# Shaping a minibinder against riboflavin kinase

The target is riboflavin kinase, or possibly one domain of it, from an unclassified member of Candidatus Nanohaloarchaea. The site spans helices, strands and loops, mixing hydrophobic side chains with acidic ones. The structures and outcomes that follow are computed by a structural model: plausible, but untested by experiment.

Target sequence: MVTNTLLTPKLNNLSLFCDDNNILFKCITSSNCVEGKVFSGEGKASEFLQIKEYSEFIVEKTSFKPFPGTLNLQGKPEEIKKLKKNTKKDKMEGFEKNGKEFGGMNLYHVKVEGIKCCLIEPDLTRYGENVVEICSEFRLRSKLDLENGDRVKVDKTA

Starting binder, 66 residues in three helices: QPVTLSDEERDEFDHATIRAGIHFRNHGELSPEVKALMARLKDAYENGTPEEVVAISRELIAASKQ

Folding the sequences together gives this model.
């Protein structure tokens, strides 16, 4: 019996489970995936992540030491909202250090192209609902050879 | 039988499939070159050798960045 090579409509030629390309594209079947377009942010994420309290919270919740920078992705707000609702969330409260107040953040557990990551959402973010900031133990731009405009896949963890 | 890849060979193979996926999402389709390389990669993985898989993976990574 011949199996259909186009079994997952939203994956086109990259669909999976059938004989052709089954192994290469099997991970694309999730409907909770968000497509994020890479763009250059304002460059403030490295300063944010060098603050010990934020980086240590990330280590505590994810078990990886974050690279001091984020991958900024632009996506559809409705898809981003659905992703945040359907994945594990951790909340860091604000704190005081050296007489200065620092905001808290939400941390959502995600995978980017299969790589363990987290999505950070500082309480005081200036980004709109169409933007997410991704942390990883790697500099994802280098690890995945990313350029602005590249469309990457973001998945829930569980 | 699919070939058995070392950890390093598996990393290269995975990198190639990730880049092909990005290429597809960027353009909404696979270019003829990328599509042909993906077919060759699948065949090498299922019927070929680890050396063939790695060589085709490298070609696919390069082609997918166009």

Each design mutates the parent sequence, the best binder so far, and is compared with it.

## The first helix and the target's acidic residues

What comes of threonine in place of Ile18 and tyrosine in place of Phe24, in the first helix, with aspartate in place of Glu46 in the second? Predicted binding is essentially unchanged, and the parent stays. Ile18 rests against target Glu113 and Leu144, while the smaller threonine reaches only Glu113. Positions 24 and 46 make no lasting contact before or after. The binder shifts and its Lys42 meets target Cys18, perhaps offsetting the loss.

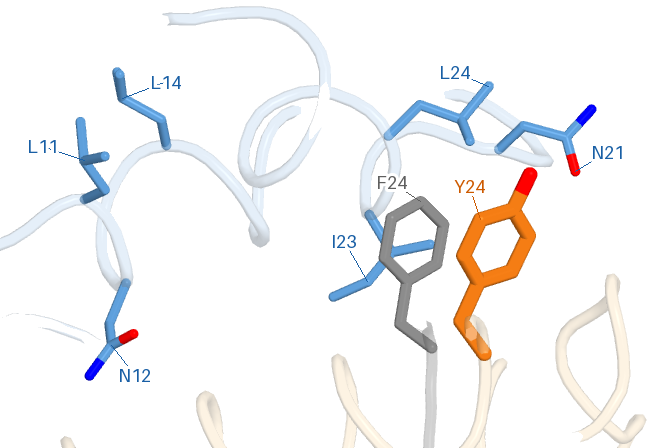
Tyrosine in place of Phe24 near target Asn21, Ile23 and Leu24, with the old side chain gray, the new one orange and target residues blue. Only one of the repeated predictions is pictured each time, with dashes for its possible hydrogen bonds; the text counts only contacts that most of the models share.

How about glutamate in place of Ile22, with lysine in place of Glu46? The predicted effect is strongly negative, and the model cannot place the binder reliably. Ile22 lies against target Asp150 and Val152, so glutamate would put a negative charge beside an acid and a hydrophobic group. That is the likelier cause, since Glu46 is not an interface residue, but the mutations are not separated.

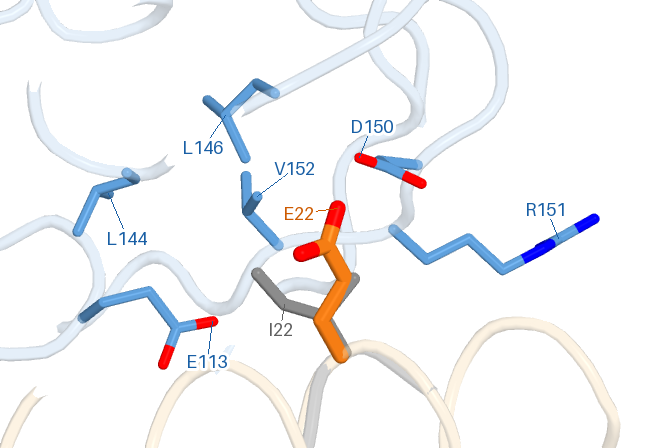
Glutamate in place of Ile22, overlaid on the parent pose near target Asp150 and Val152.

What happens with phenylalanine in place of both Arg19 and Arg25, and leucine in place of Lys65 in the third helix? This design is far inferior by the score, with no dependable pose. In the parent, these three residues form salt bridges to target Asp150, Glu113 and Asp145, respectively, and both arginines hydrogen-bond to the target backbone. Hydrophobic side chains can do neither job.

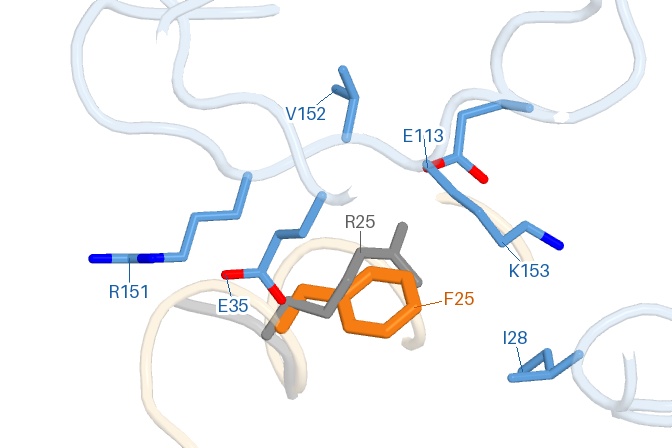
Phenylalanine in place of Arg25, overlaid on the parent pose near target Glu35, Glu113 and Arg151.

And leucine in place of Asn26, with arginine in place of Lys65? The pair is computed to be highly unfavorable, leaving the binder's position uncertain. Asn26 hydrogen-bonds to target Asp150 and the backbone of target Arg151, which leucine's side chain cannot do. Arginine preserves the charge facing target Asp145, so suspicion falls mainly on the leucine.

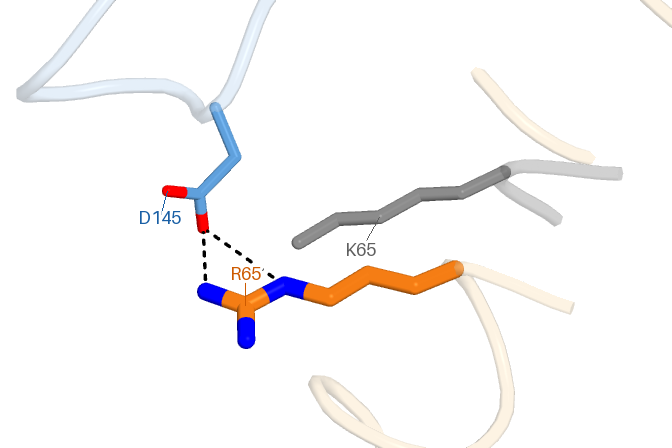
Arginine in place of Lys65, beside target Asp145.

What does leucine in place of Ile18 do alone? Predicted binding is reduced. Leucine still touches target Glu113 and Leu144, but the binder moves. Despite gains elsewhere, its Ile22 loses target Val152 and its Lys65 no longer nestles against target Asp145. Isoleucine and threonine both branch next to the backbone, a shape that may suit this spot better.

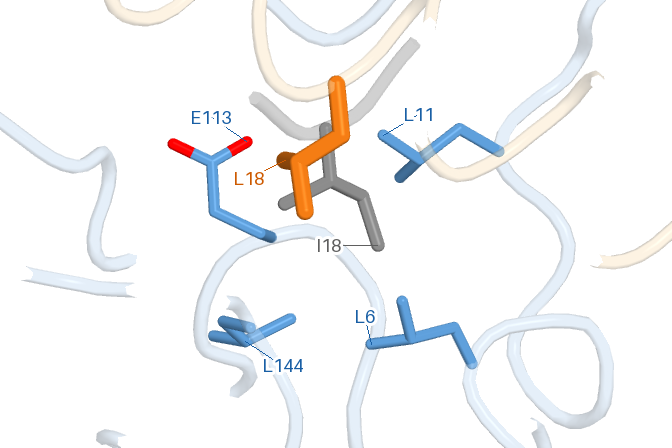
Leucine in place of Ile18, near target Glu113 and Leu144.

## The first two helices and their surroundings

Does phenylalanine in place of Tyr45, in the second helix, matter? Predicted binding stays about level, and the parent is retained. The pose moves, but neither ring holds a contact with the target, so the hydroxyl seems dispensable here.

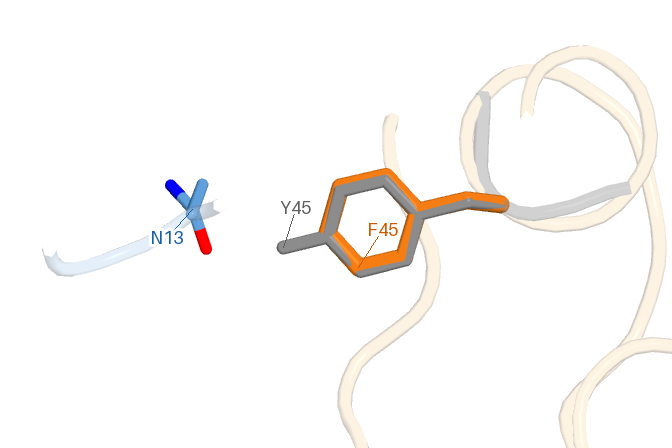
Phenylalanine in place of Tyr45, with the old binder overlaid on the new pose, near target Asn13.

What about glutamine in place of Thr17, in the first helix? The predicted effect is positive, and this becomes the parent sequence. Threonine has no stable contact, whereas the longer glutamine grazes target Phe17 and Phe25. So light a touch explains little; the accompanying shift, which leaves binder Phe24 and Met38 against target Phe25, may matter more.

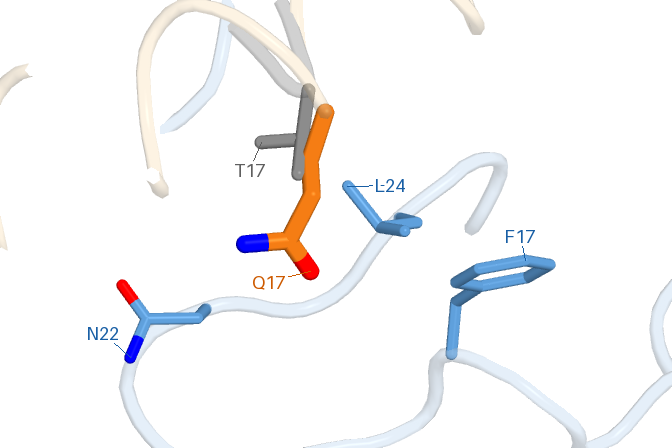
Glutamine in place of Thr17, near target Phe17, Asn22 and Leu24.

How does the binder fare with proline in place of Phe24, leucine in place of Met38 and valine in place of Lys65? Predicted binding is sharply reduced. Positions 24 and 38 both lose target Phe25, with leucine only brushing target Asn21, and the salt bridge to target Asp145 disappears. The binder adopts a different pose, and proline may also distort the first helix.

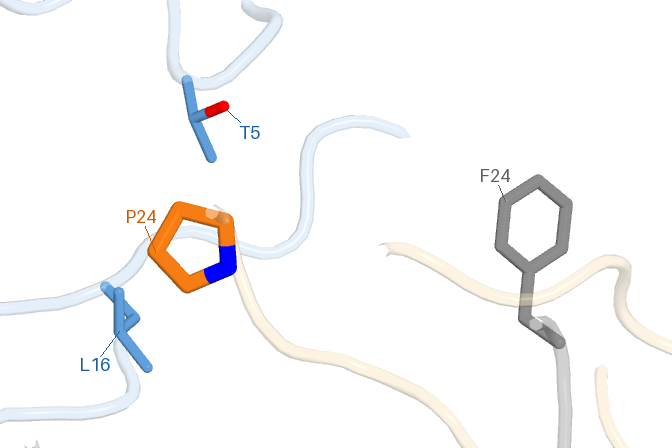
Proline in place of Phe24, with the old binder overlaid on the new pose, near target Thr5 and Leu16.

What follows from tyrosine in place of His15 and glycine in place of Ala16? The design is superior by the score, and both mutations carry forward. In this parent, His15 only skims target Lys143, Leu144 and Asp145. Tyrosine leans on target Leu144 and hydrogen-bonds to its backbone, while position 16 stays out of contact. The new bond and packing plausibly outweigh the loss of binder Arg19's salt bridge to target Asp150, though glycine may contribute.

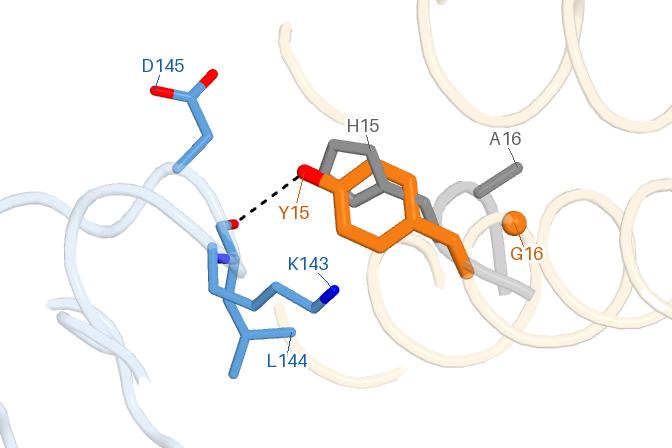
Tyrosine in place of His15 and glycine in place of Ala16, near target Lys143, Leu144 and Asp145.

Now what of valine in place of Glu12, leucine in place of Phe13 and phenylalanine in place of Tyr45? Predicted binding is improved, and all three enter the parent sequence. Phe13 and Tyr45 have by now come to rest on target Leu11, yet none of the replacements keeps a regular contact. These contacts do not explain the gain.

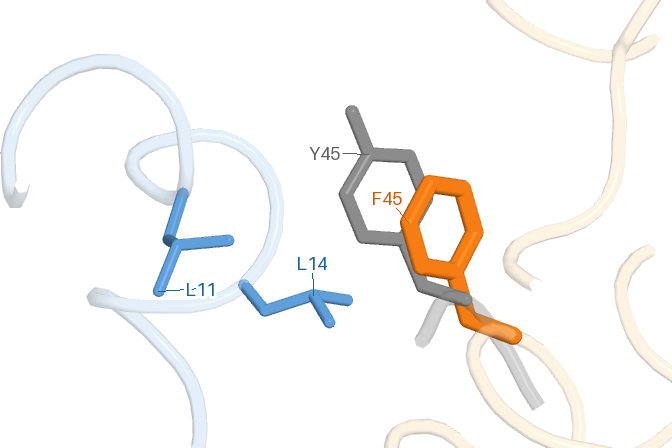
Phenylalanine in place of Tyr45, near target Leu11 and Leu14.

Suppose two starting residues return: what do histidine in place of Tyr15 and threonine in place of Gln17 do? They are computed to be very unfavorable. Histidine gives up the hydrogen bond and close packing with target Leu144. Threonine loses target Leu16 and Phe17, against which Gln17 has settled. The binder shifts, also pulling its Phe24 off target Asn22 and Lys26. The longer pair appears to support both sides of the site.

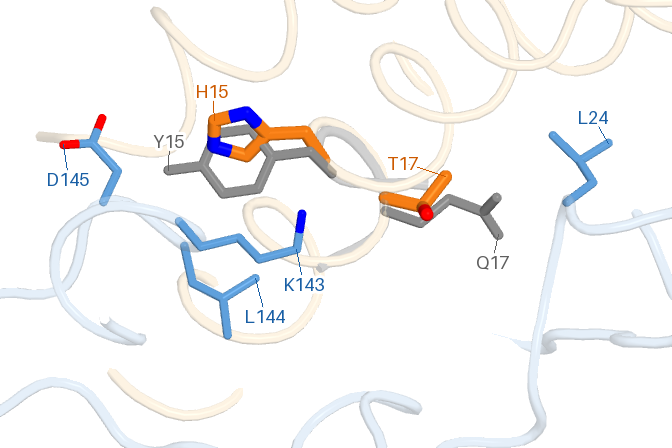
Histidine in place of Tyr15 and threonine in place of Gln17, with the old binder overlaid on the new pose, near target Leu24, Leu144 and Asp145.

## Aromatic packing and backbone bonds

What is the effect of valine in place of Phe24? The design is inferior by the score. The ring spans target Asn22, Phe25 and Lys26, and valine holds none of them. As the pose shifts, binder Gln17 loses target Leu16 and binder Leu30 loses target Phe25. A large ring seems useful here in the current pose.

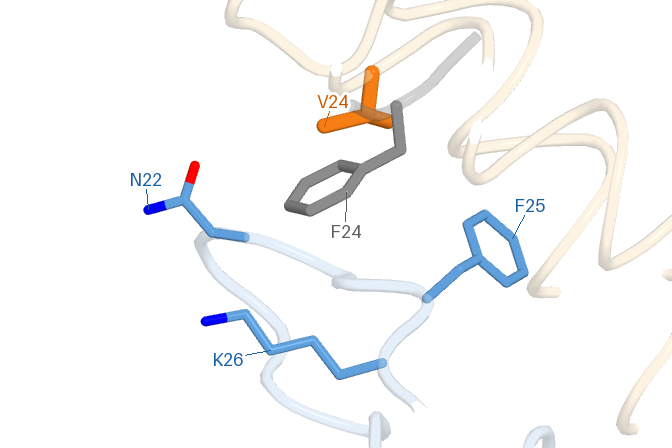
Valine in place of Phe24, near target Asn22, Phe25 and Lys26.

What if asparagine goes in place of both Ile22 and Phe24, with methionine in place of Arg25? Predicted binding is greatly reduced, and no trustworthy pose emerges. Two hydrophobic residues, facing target Val152 and Phe25, become small and polar, while the charge paired with target Glu113 is removed. Any of these could contribute.

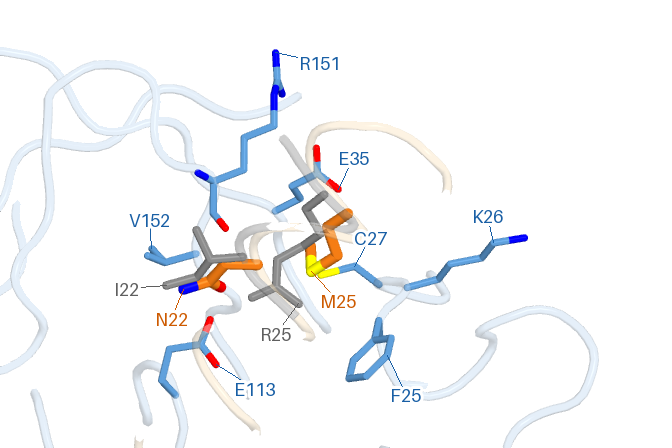
Methionine in place of Arg25 and asparagine in place of Ile22, overlaid on the parent pose near target Glu113, Arg151 and Val152.

How do histidine in place of Arg19 and glutamine in place of Leu60, in the third helix, compare? The predicted effect is negative. Arginine hydrogen-bonds to the backbone of target Leu144 and Asp145; the shorter histidine reaches only Leu144, and binder Tyr15 loses its own bond there. Position 60 faces no target residue, although glutamine could disturb the binder's fold.

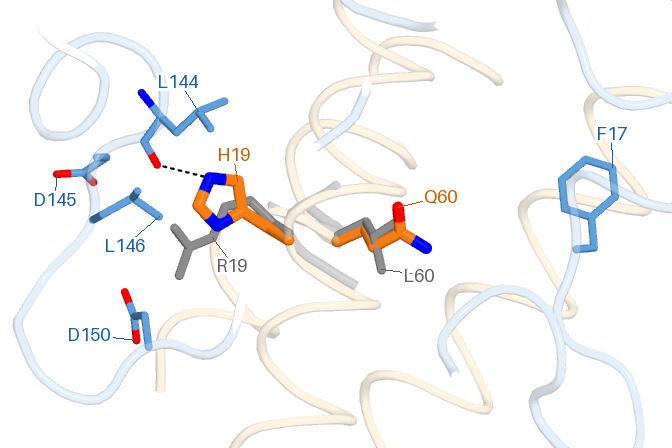
Histidine in place of Arg19 and glutamine in place of Leu60, with target Phe17, Leu144 and Asp145.

What results from glutamine in place of Tyr15, isoleucine in place of Met38 and phenylalanine in place of Leu41? The combination is computed to be strongly unfavorable. Glutamine barely reaches target Leu144 and lacks tyrosine's hydrogen bond. Met38 covers target Phe17 and Phe25, and Leu41 meets target Phe17, but both replacements lose contact in the shifted pose. Shape apparently matters as well as hydrophobicity.

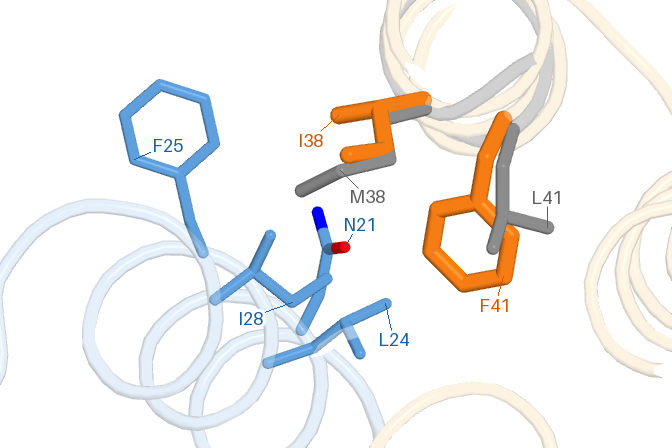
Isoleucine in place of Met38 and phenylalanine in place of Leu41, with the old binder overlaid on the new pose, near target Leu24, Phe25 and Ile28.

What about glutamate in place of Arg10, tryptophan in place of Leu41 and arginine in place of Lys65? This design is much inferior by the score. Position 10, previously unengaged, gains a salt bridge to target Lys10, and arginine keeps the one to target Asp145. Tryptophan trades target Phe17 for Leu14, Ser15 and Cys18. However, binder Gln17 loses target Leu16, and binder Phe24 loses target Asn22 and Lys26. The new contacts seem to come at the price of a poorer overall fit.

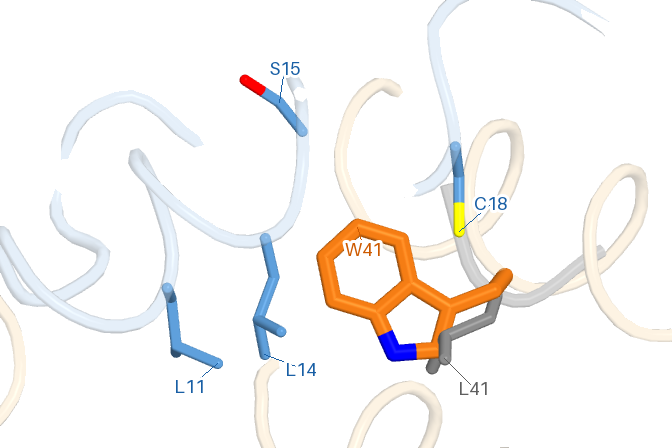
Tryptophan in place of Leu41, with the old binder overlaid on the new pose, near target Leu14, Ser15 and Cys18.

What does tyrosine in place of Arg25 do by itself? The predicted effect is severely negative, with no reliable placement of the binder. Arginine pairs with target Glu113, lies against target Glu35 and Arg151, and hydrogen-bonds to the backbone of target Phe25 and Arg151. Tyrosine, like phenylalanine and methionine, lacks the charge and multiple hydrogen-bond donors that this network probably needs.

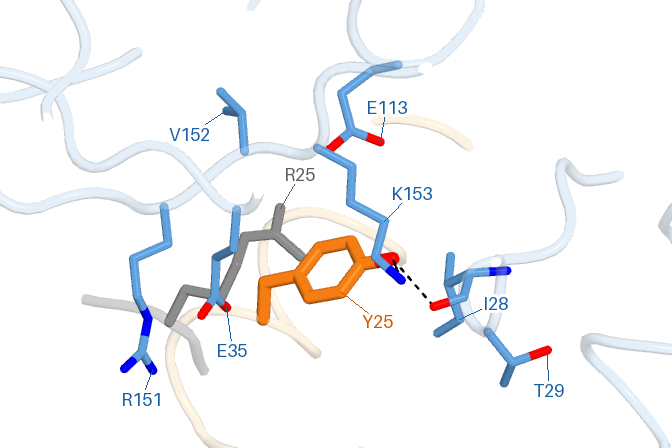
Tyrosine in place of Arg25, overlaid on the parent pose near target Glu35, Glu113 and Arg151.

## The whole interface

The best design carries Val12, Leu13, Tyr15, Gly16, Gln17 and Phe45. It is far superior to the start by the score, and its interface is predicted with confidence.

Final binder: QPVTLSDEERDVLDYGQIRAGIHFRNHGELSPEVKALMARLKDAFENGTPEEVVAISRELIAASKQ

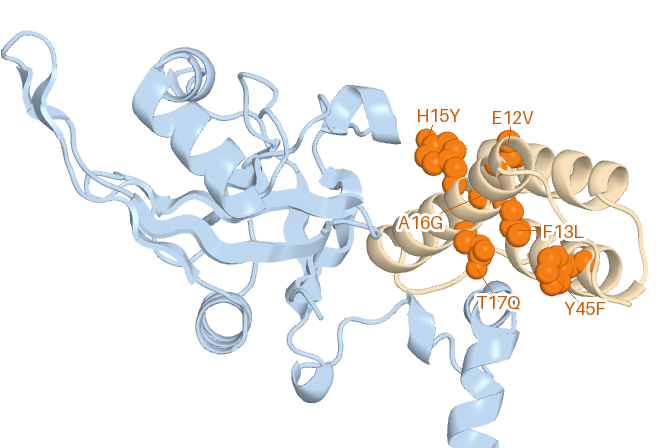
The final complex, with the target pale blue, the binder pale orange and the side chains that differ from the start as orange spheres.

The predictions favor a first helix that meets the target's acids and exposed backbone with hydrogen-bond donors. Binder Arg25 has the clearest support, joined by Arg19, Asn26 and Tyr15, while Lys65 in the third helix offers a positive charge to target Asp145. Between these, isoleucines at binder positions 18 and 22 fit against target Leu144 and Val152.

Around target Phe17 and Phe25, the predictions favor the reach of binder Gln17, a ring at position 24, and hydrophobic Leu30, Met38 and Leu41. They disfavor removing the charge at position 25, shrinking position 24 and putting leucine at position 18. Less certainly, because these come in combinations, they also argue against polar residues at position 22, large rings at position 41 and hydrophobic replacements for the hydrogen-bond donors.